The binder covered a largely helical surface of an SCP2 domain-containing protein from unclassified Spirochaetota, a stretch of hydrophobic side chains bordered by lysines.

Target sequence: MKFKLLLYILGRKLIKKANSDAEFKKKVSEKNCVVQIKTADNKKGRYYTFSNGTVTSTGGIAQNPAVSLVWKDAKTAFDAMKSGKTMEALQNGSLKLEGDGATALWFAGIAKEAK

Starting minibinder, 82 residues: DEEEEEEEEEEEFDKEEIKEIAEGMDKNMNALYDLLEQLRRRRAGSDGEEAEELETQIIALQVLIGIFDVLRDALDELLEEA

The two are predicted to dock like this:
């Protein structure tokens, strides 16, 4: 199953960057929160905990994340990556954001800086 | 619909699968930015509840683009032989 593997890889990149780049660690320190990526049926997911500049990655579903990026299923996520069906997913609710929008924008910013 | 009962929690990285995903991301990243611009233009021409819905979609797309960006870089690192 490639979906859970991609979420694992994302976590490894975030953790490695926070441990090796002081500028990135400063940006991570701006929020203490949990950000989650999951499928709507809660069968597949991973959550990333940001605490005082430390990043941890945990398989499974968080109970009270600040933000969740929710895919209808793993196939929908792969279709977005491989075939570019993101507009359809947004319009029909197969991809949606739940939670705090400001925290979501913060996460988007640090993800772009983690490369 | 098909069901997947097998867990892949211990599956090793398959370099060919990583390459396929990376290629798909490369081919579709411009489309994501085009979509973001399209949604922003629609939001600028809207108000009320429509503007709020469009803003939520814009935020979701920005999160997705960030995720794809870091994943794409991470896939290159996994493929490096160094």
């Amino acid at each position: 199953m490639k979906f859970k593997l991609l979420l694992y890889i994302l976590g490894r990149k975030l953790i490695k960057k926070a441990n090796s780049d002081a500028e990135f660690k400063k940006k991570v320190s701006e929020k203490n929160c949990v950000v989650q990526i999951k499928t709507a049926d809660n069968k597949k997911g991973r959550y990333y905990t940001f605490s005082n500049g430390t990043v941890t990655s945990t398989g499974g579903i968080a109970q009270n994340p600040a933000v969740s990026l929710v895919w209808k299923d793993a196939k929908t996520a792969f279709d977005a990556m491989k075939s570019g069906k993101t507009m359809e997913a947004l319009q029909n609710g197969s991809l949606k954001l739940e939670g705090d929008g400001a925290t979501a924008l913060w996460f988007a910013g640090i993800a772009k800086e983690a490369k | 619909d098909e069901e997947e009962e097998e867990e892949e929690e211990e599956e090793e990285f398959d370099k060919e699968e990583i390459k396929e995903i990376a290629e798909g991301m490369d081919k579709n990243m411009n489309a994501l930015y085009d979509l973001l611009e399209q949604l922003r233009r629609r939001r600028a021409g809207s108000d009320g509840e429509e503007a709020e819905e469009l803003e939520t979609q814009i935020i979701a797309l920005q999160v997705l683009i960030g995720i794809f960006d870091v994943l794409r870089d991470a896939l290159d690192e996994l493929l490096e032989e160094a």

All structures were modelled, and their binding was predicted rather than measured.

In the starting design, the first baseline, binder helix 3 laid V63, L64, I67, F68, V70 and L71 along this surface. Helix 2 ran past target residues 78–87, while the acidic helix 1 made little contact.

The binder with Q57E/L64N was a weaker predicted hit than the baseline. Position 57 stayed peripheral, but on the same helix a leucine against target W71 became an asparagine against L95. Putting a polar amide among hydrophobic residues was the likely cost.

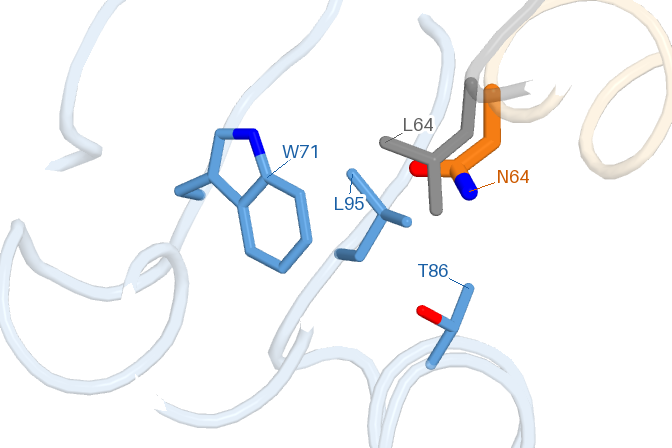
L64N beside target W71, T86 and L95, with the old side chain gray, the new one orange and target residues blue. Here and below, any dashes link polar atoms that lie close in one sampled model; a bond that most other predictions lack is treated as absent in the text.

Given I67L/E77D, predicted binding stayed about level. Leucine kept isoleucine's contacts with target L10, I37 and F107. The shorter aspartate retained the salt bridge to target K13 but lost the one to K16, which seemed dispensable.

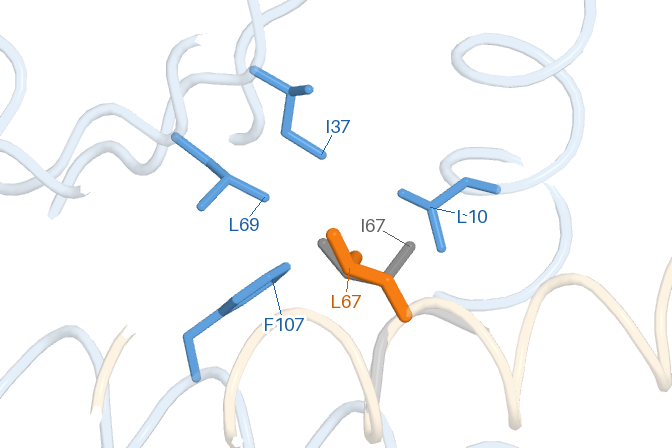
I67L among target L10, I37, L69 and F107.

Against the baseline, Y33W/A74L was predicted to make a poorer binder. W33 found no lasting partner, while L74 on helix 3 added target I9 to its K13 contact. Binder L32 and L35 lost target T86, so the extra bulk may have disturbed the seating of helix 2.

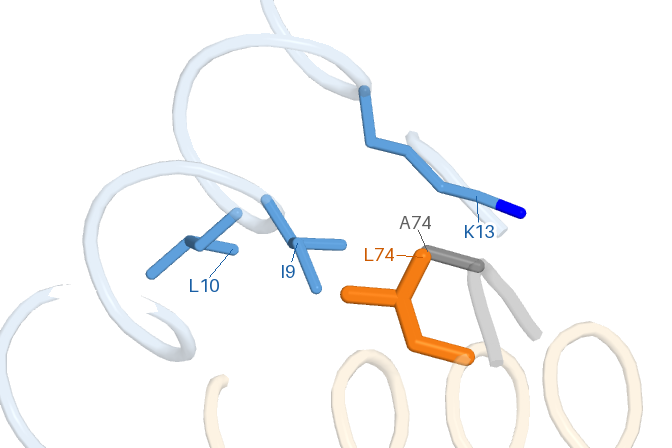
A74L near target I9, L10 and K13.

Carrying F68Y/D73T, the binder was expected to attach about as firmly. Tyrosine stayed against target M81 and hydrogen-bonded to its backbone, while threonine exchanged a salt bridge with target K13 for packing. Gain and loss may have cancelled.

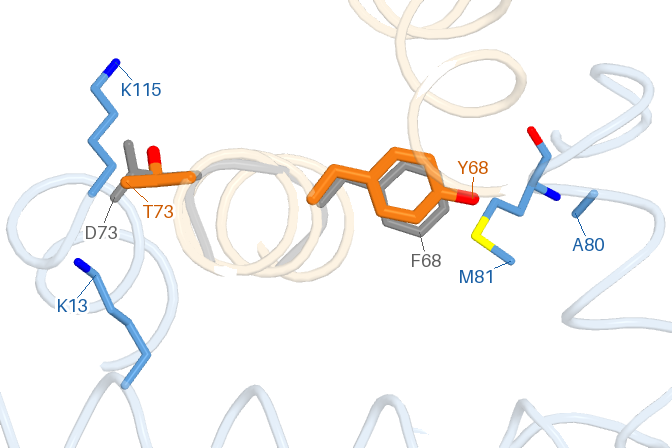
F68Y/D73T with target K13, A80, M81 and K115.

I'd call G66D/F68Y/L78F neutral for predicted binding. Aspartate gave helix 3 a side chain against target A108 and K112, while the new rings at 68 and 78 stayed on target M81 and I9. Binder V63 lost target F107 and I67 lost target L10, perhaps offsetting any benefit.

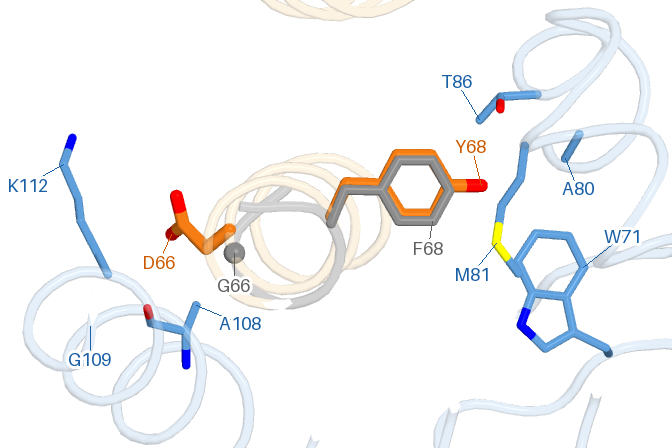
F68Y and G66D with target M81, T86, A108 and K112.

With Q38M/G66Q, computed affinity was neither clearly raised nor lowered. Methionine on helix 2 reached target M87, and glutamine lay against target A108 and K112. Extra contact at these edges apparently counted for little.

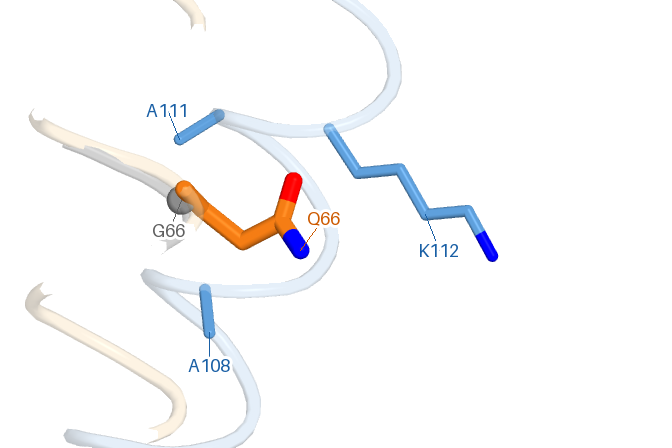
G66Q beside target A108, A111 and K112.

The N28K/L71V/L75K design was a weaker hit in the prediction. N28 on helix 2 had hydrogen-bonded to the backbone of target K82, which lysine only grazed. The smaller V71 met target L6 instead of I9 and L10, and position 75 stayed out of contact. The binder shifted, plausibly because two anchors were weakened together.

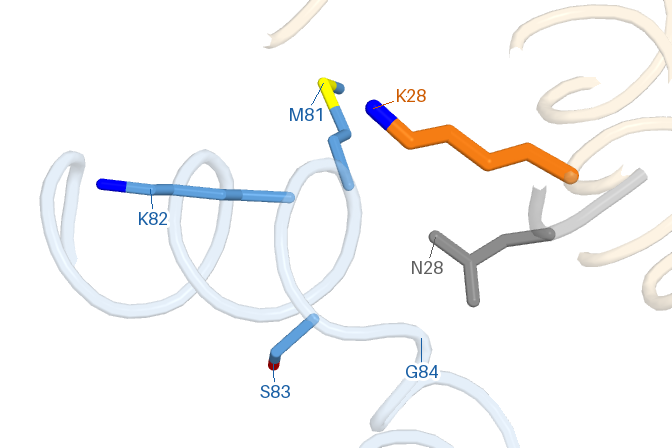
N28K near target M81, K82, S83 and G84.

Modelled binding dropped sharply with G66W/E77Y. Tryptophan spread over target L105, A108, G109 and K112, while tyrosine gave up the salt bridges to target K13 and K16 to touch I9. The binder moved and its V63 left target F107, suggesting that the indole found room at the expense of existing packing.

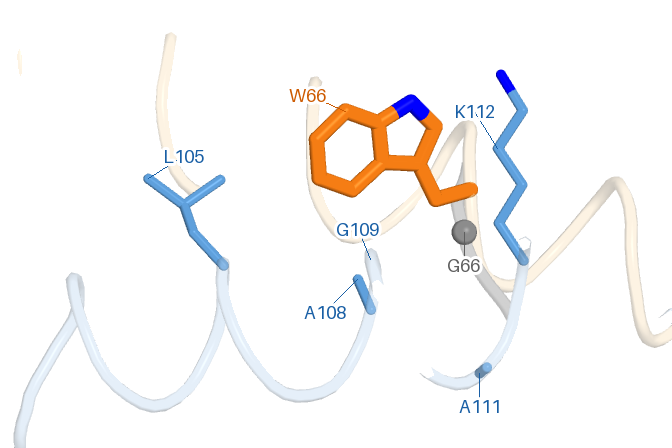
G66W against target L105, A108, G109 and K112.

M25V/F68M was predicted to leave binding essentially unchanged. On helix 2, valine lost the backbone hydrogen bond and most of the contact with target M81. The flexible, hydrophobic M68 still covered that residue, which may have sufficed.

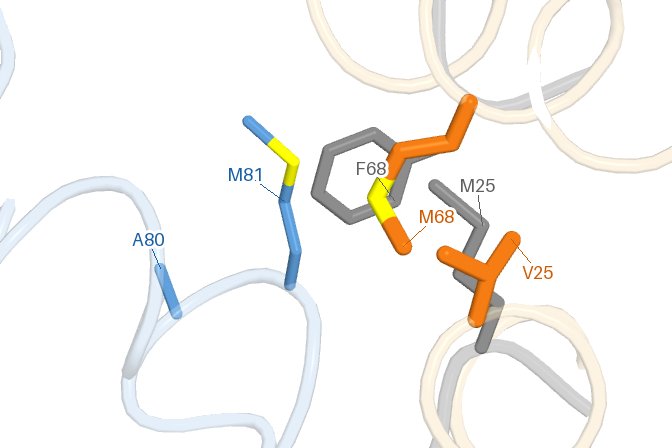
M25V/F68M beside target A80 and M81.

With E20R/N28L, the binder was expected to attach far less firmly. Reversing the charge at 20 removed the salt bridge to target K82. Leucine rested against target M81 and G84 but could not replace asparagine's hydrogen bond. Either loss could have loosened helix 2.

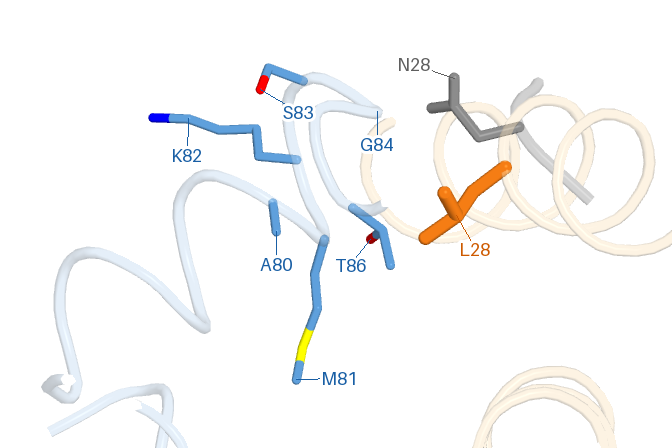
N28L among target M81, K82, G84 and T86.

I'd read the prediction for E4R/F68Y as neutral. Position 4 on helix 1 stayed clear of the target, and tyrosine again hydrogen-bonded to the backbone of target M81. That bond perhaps only repaid the cost of taking the hydroxyl out of water.

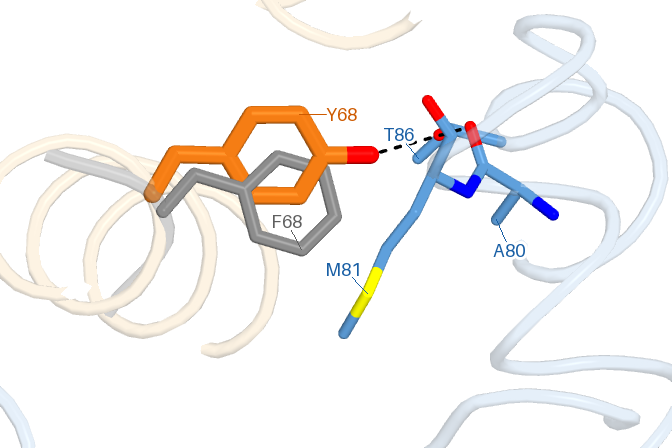
F68Y near target A80, M81 and T86.

Next came E6F/L35Y, which raised computed affinity above that of the starting design and became the baseline. F6 made no lasting contact, and Y35 on helix 2 kept target M87 while losing T86, so the direct contacts explain little. The gain may have come from resettling, as binder N28 added hydrogen bonds to the backbone of target A80 and K85, and binder F13 reached target F78.

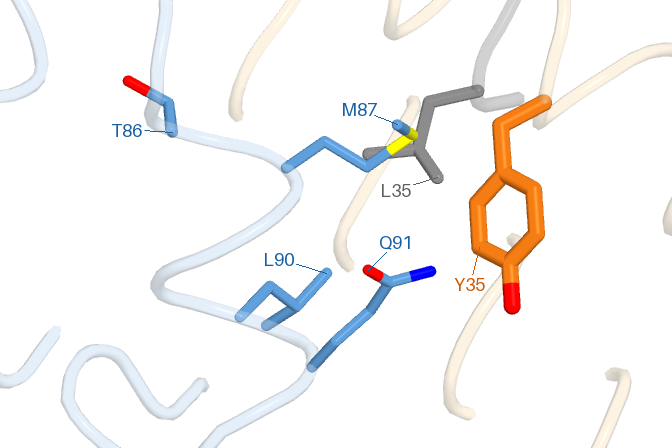
L35Y beside target T86, M87, L90 and Q91.

Adding E9M/M25L/D69G gave a stronger predicted hit, and all three were carried forward. M9 lay against target M1 and L5, where glutamate had found no partner. L25 restored the backbone hydrogen bond with target M81, while G69 gave up a salt bridge to target K115. Helix 1 also engaged through F6 on target L5 and through salt bridges from E2 and E10 to target R46 and R12. Recruiting this helix seems the likeliest explanation, although no mutation was tested alone.

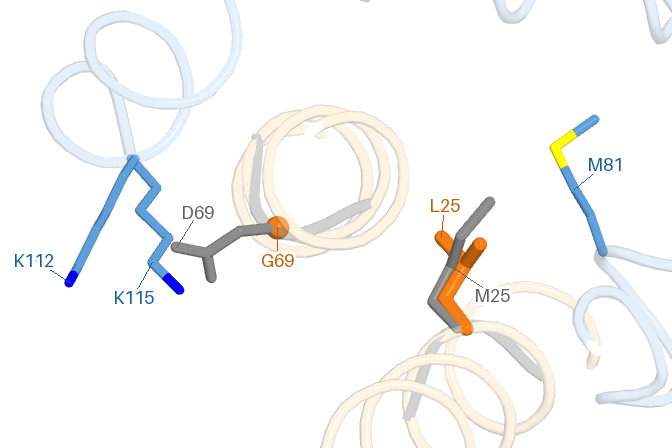
M25L and D69G with target M81, K112 and K115.

Given E20D/K27G/I67W, predicted binding fell steeply. The shorter D20 lost the salt bridge to target K82, and glycine removed a marginal contact while possibly destabilizing helix 2. Where isoleucine had met target L10 and F107, tryptophan pushed among L7, L10, I37, L69 and W71. It touched more but may have been too large for the site.

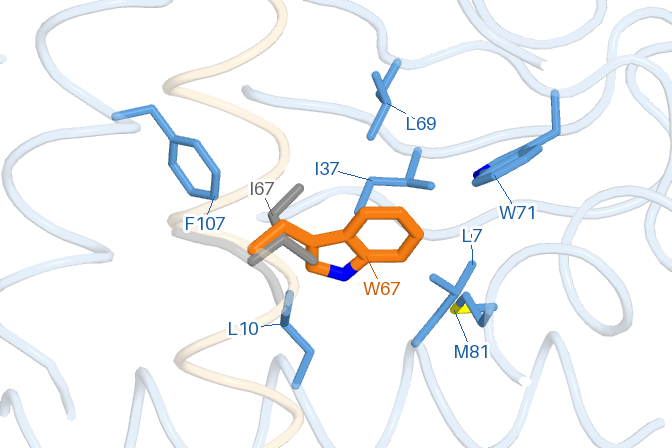
I67W among target L7, L10, I37, L69, W71 and F107.

Y33E/V63I/V70Q was predicted to bind more poorly than the baseline. E33 sat off the target, and I63 added target A108 to valine's contacts. Q70 hydrogen-bonded to the backbone of target A111 but brought a polar side chain against L10. Crowding at 63 or partial burial of that amide could account for the decline.

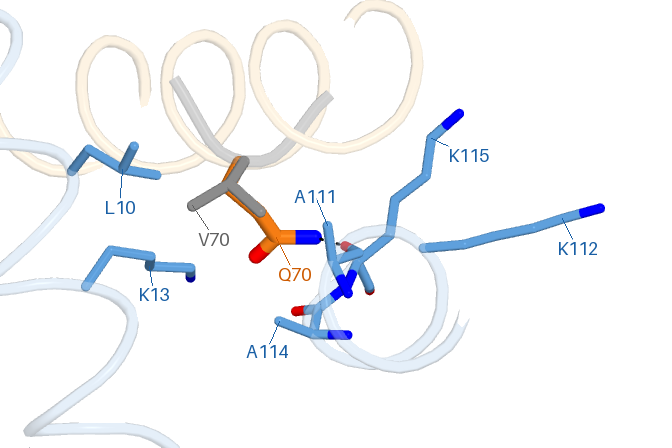
V70Q near target L10, K13, A111 and A114.

Carrying E10I/D73T, the binder was expected to attach more firmly, and this became the baseline. Isoleucine traded a salt bridge with target R12 for packing across Y8, I9 and R12, and binder E7 gained a hydrogen bond to target Y8. T73 lost the bridge to target K13 but stayed on K115. Since D73T had appeared in a neutral design, I suspect the hydrophobic face of helix 1 mattered more.

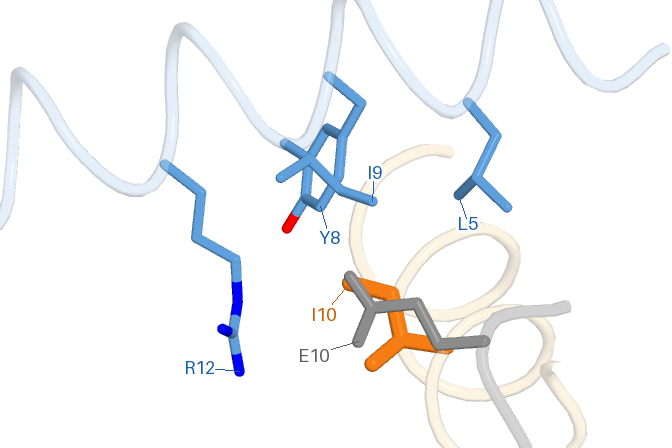
E10I beside target L5, Y8, I9 and R12.

I'd call E20S/L61S/A74S neutral for modelled binding. The serines only brushed the target, giving up the salt bridge to its K82 and packing against its L90 and K13. Binder I59 and V70 picked up contacts, but these do not clearly explain the tolerance. The bridge from position 20 appeared inessential here.

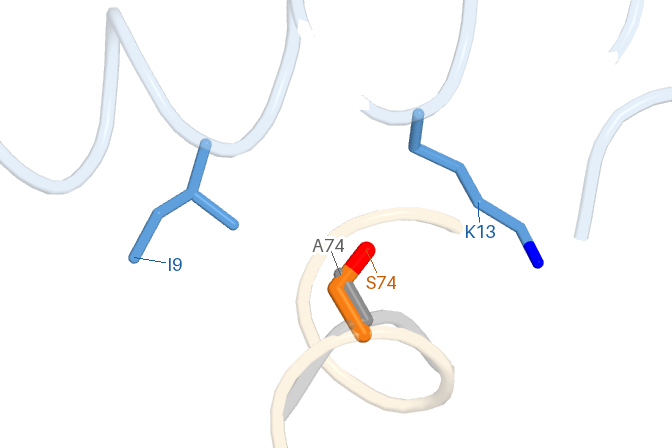
A74S near target I9 and K13.

For F13L/F68Y, computed affinity was about that of the baseline. In the binder's loop, leucine kept target L5 and exchanged K2 and I9 for M1. Tyrosine retained the packing at 68 and hydrogen-bonded to target T86, again without evident benefit.

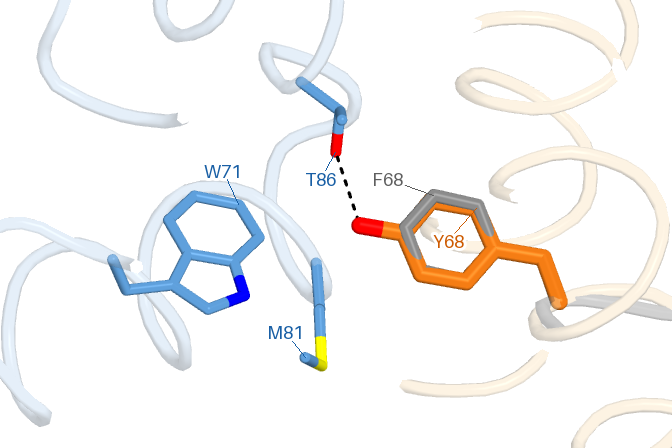
F68Y beside target W71, M81 and T86.

The best design overall combined E6F/E9M/E10I/M25L/L35Y/D69G/D73T. It was predicted to bind far better than the start, with a confidently modelled interface.

Final sequence: DEEEEFEEMIEEFDKEEIKEIAEGLDKNMNALYDYLEQLRRRRAGSDGEEAEELETQIIALQVLIGIFGVLRTALDELLEEA

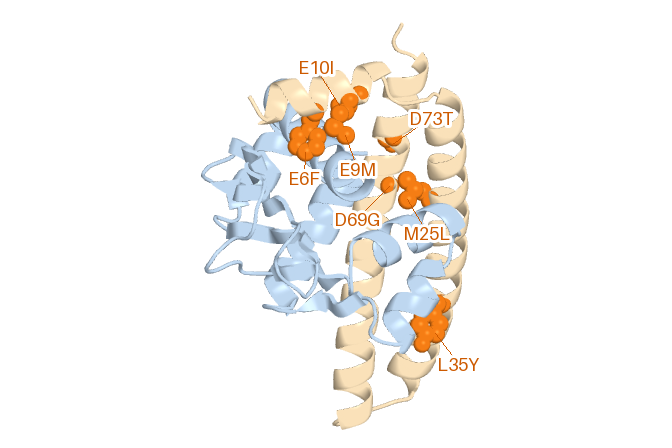
The final complex, with the target pale blue, the binder pale orange and the mutated side chains as orange spheres.

The predictions favor a core of moderately sized hydrophobic residues on binder helix 3, with V63, L64, I67, V70 and L71 covering target I9, L10, L95, L97 and F107. Binder position 68 accepted phenylalanine, tyrosine or methionine against target M81. On helix 2 they favor N28, hydrogen-bonded to the target backbone between A80 and T86, and accommodate Y35 against target M87 and Q91. They also favor a hydrophobic face on helix 1, with F6, M9 and I10 over target M1, L5, Y8 and I9, and nearby glutamates paired with target R12 and R46.

The changes to avoid, all seen in combination with others, are polar residues at binder 64 or 70, tryptophan at 66 or 67, a smaller residue at 71, a bulky one at 74, and replacement of N28. Several salt bridges at the rim could be given up without predicted cost, and extra contacts did not help when they displaced the core packing.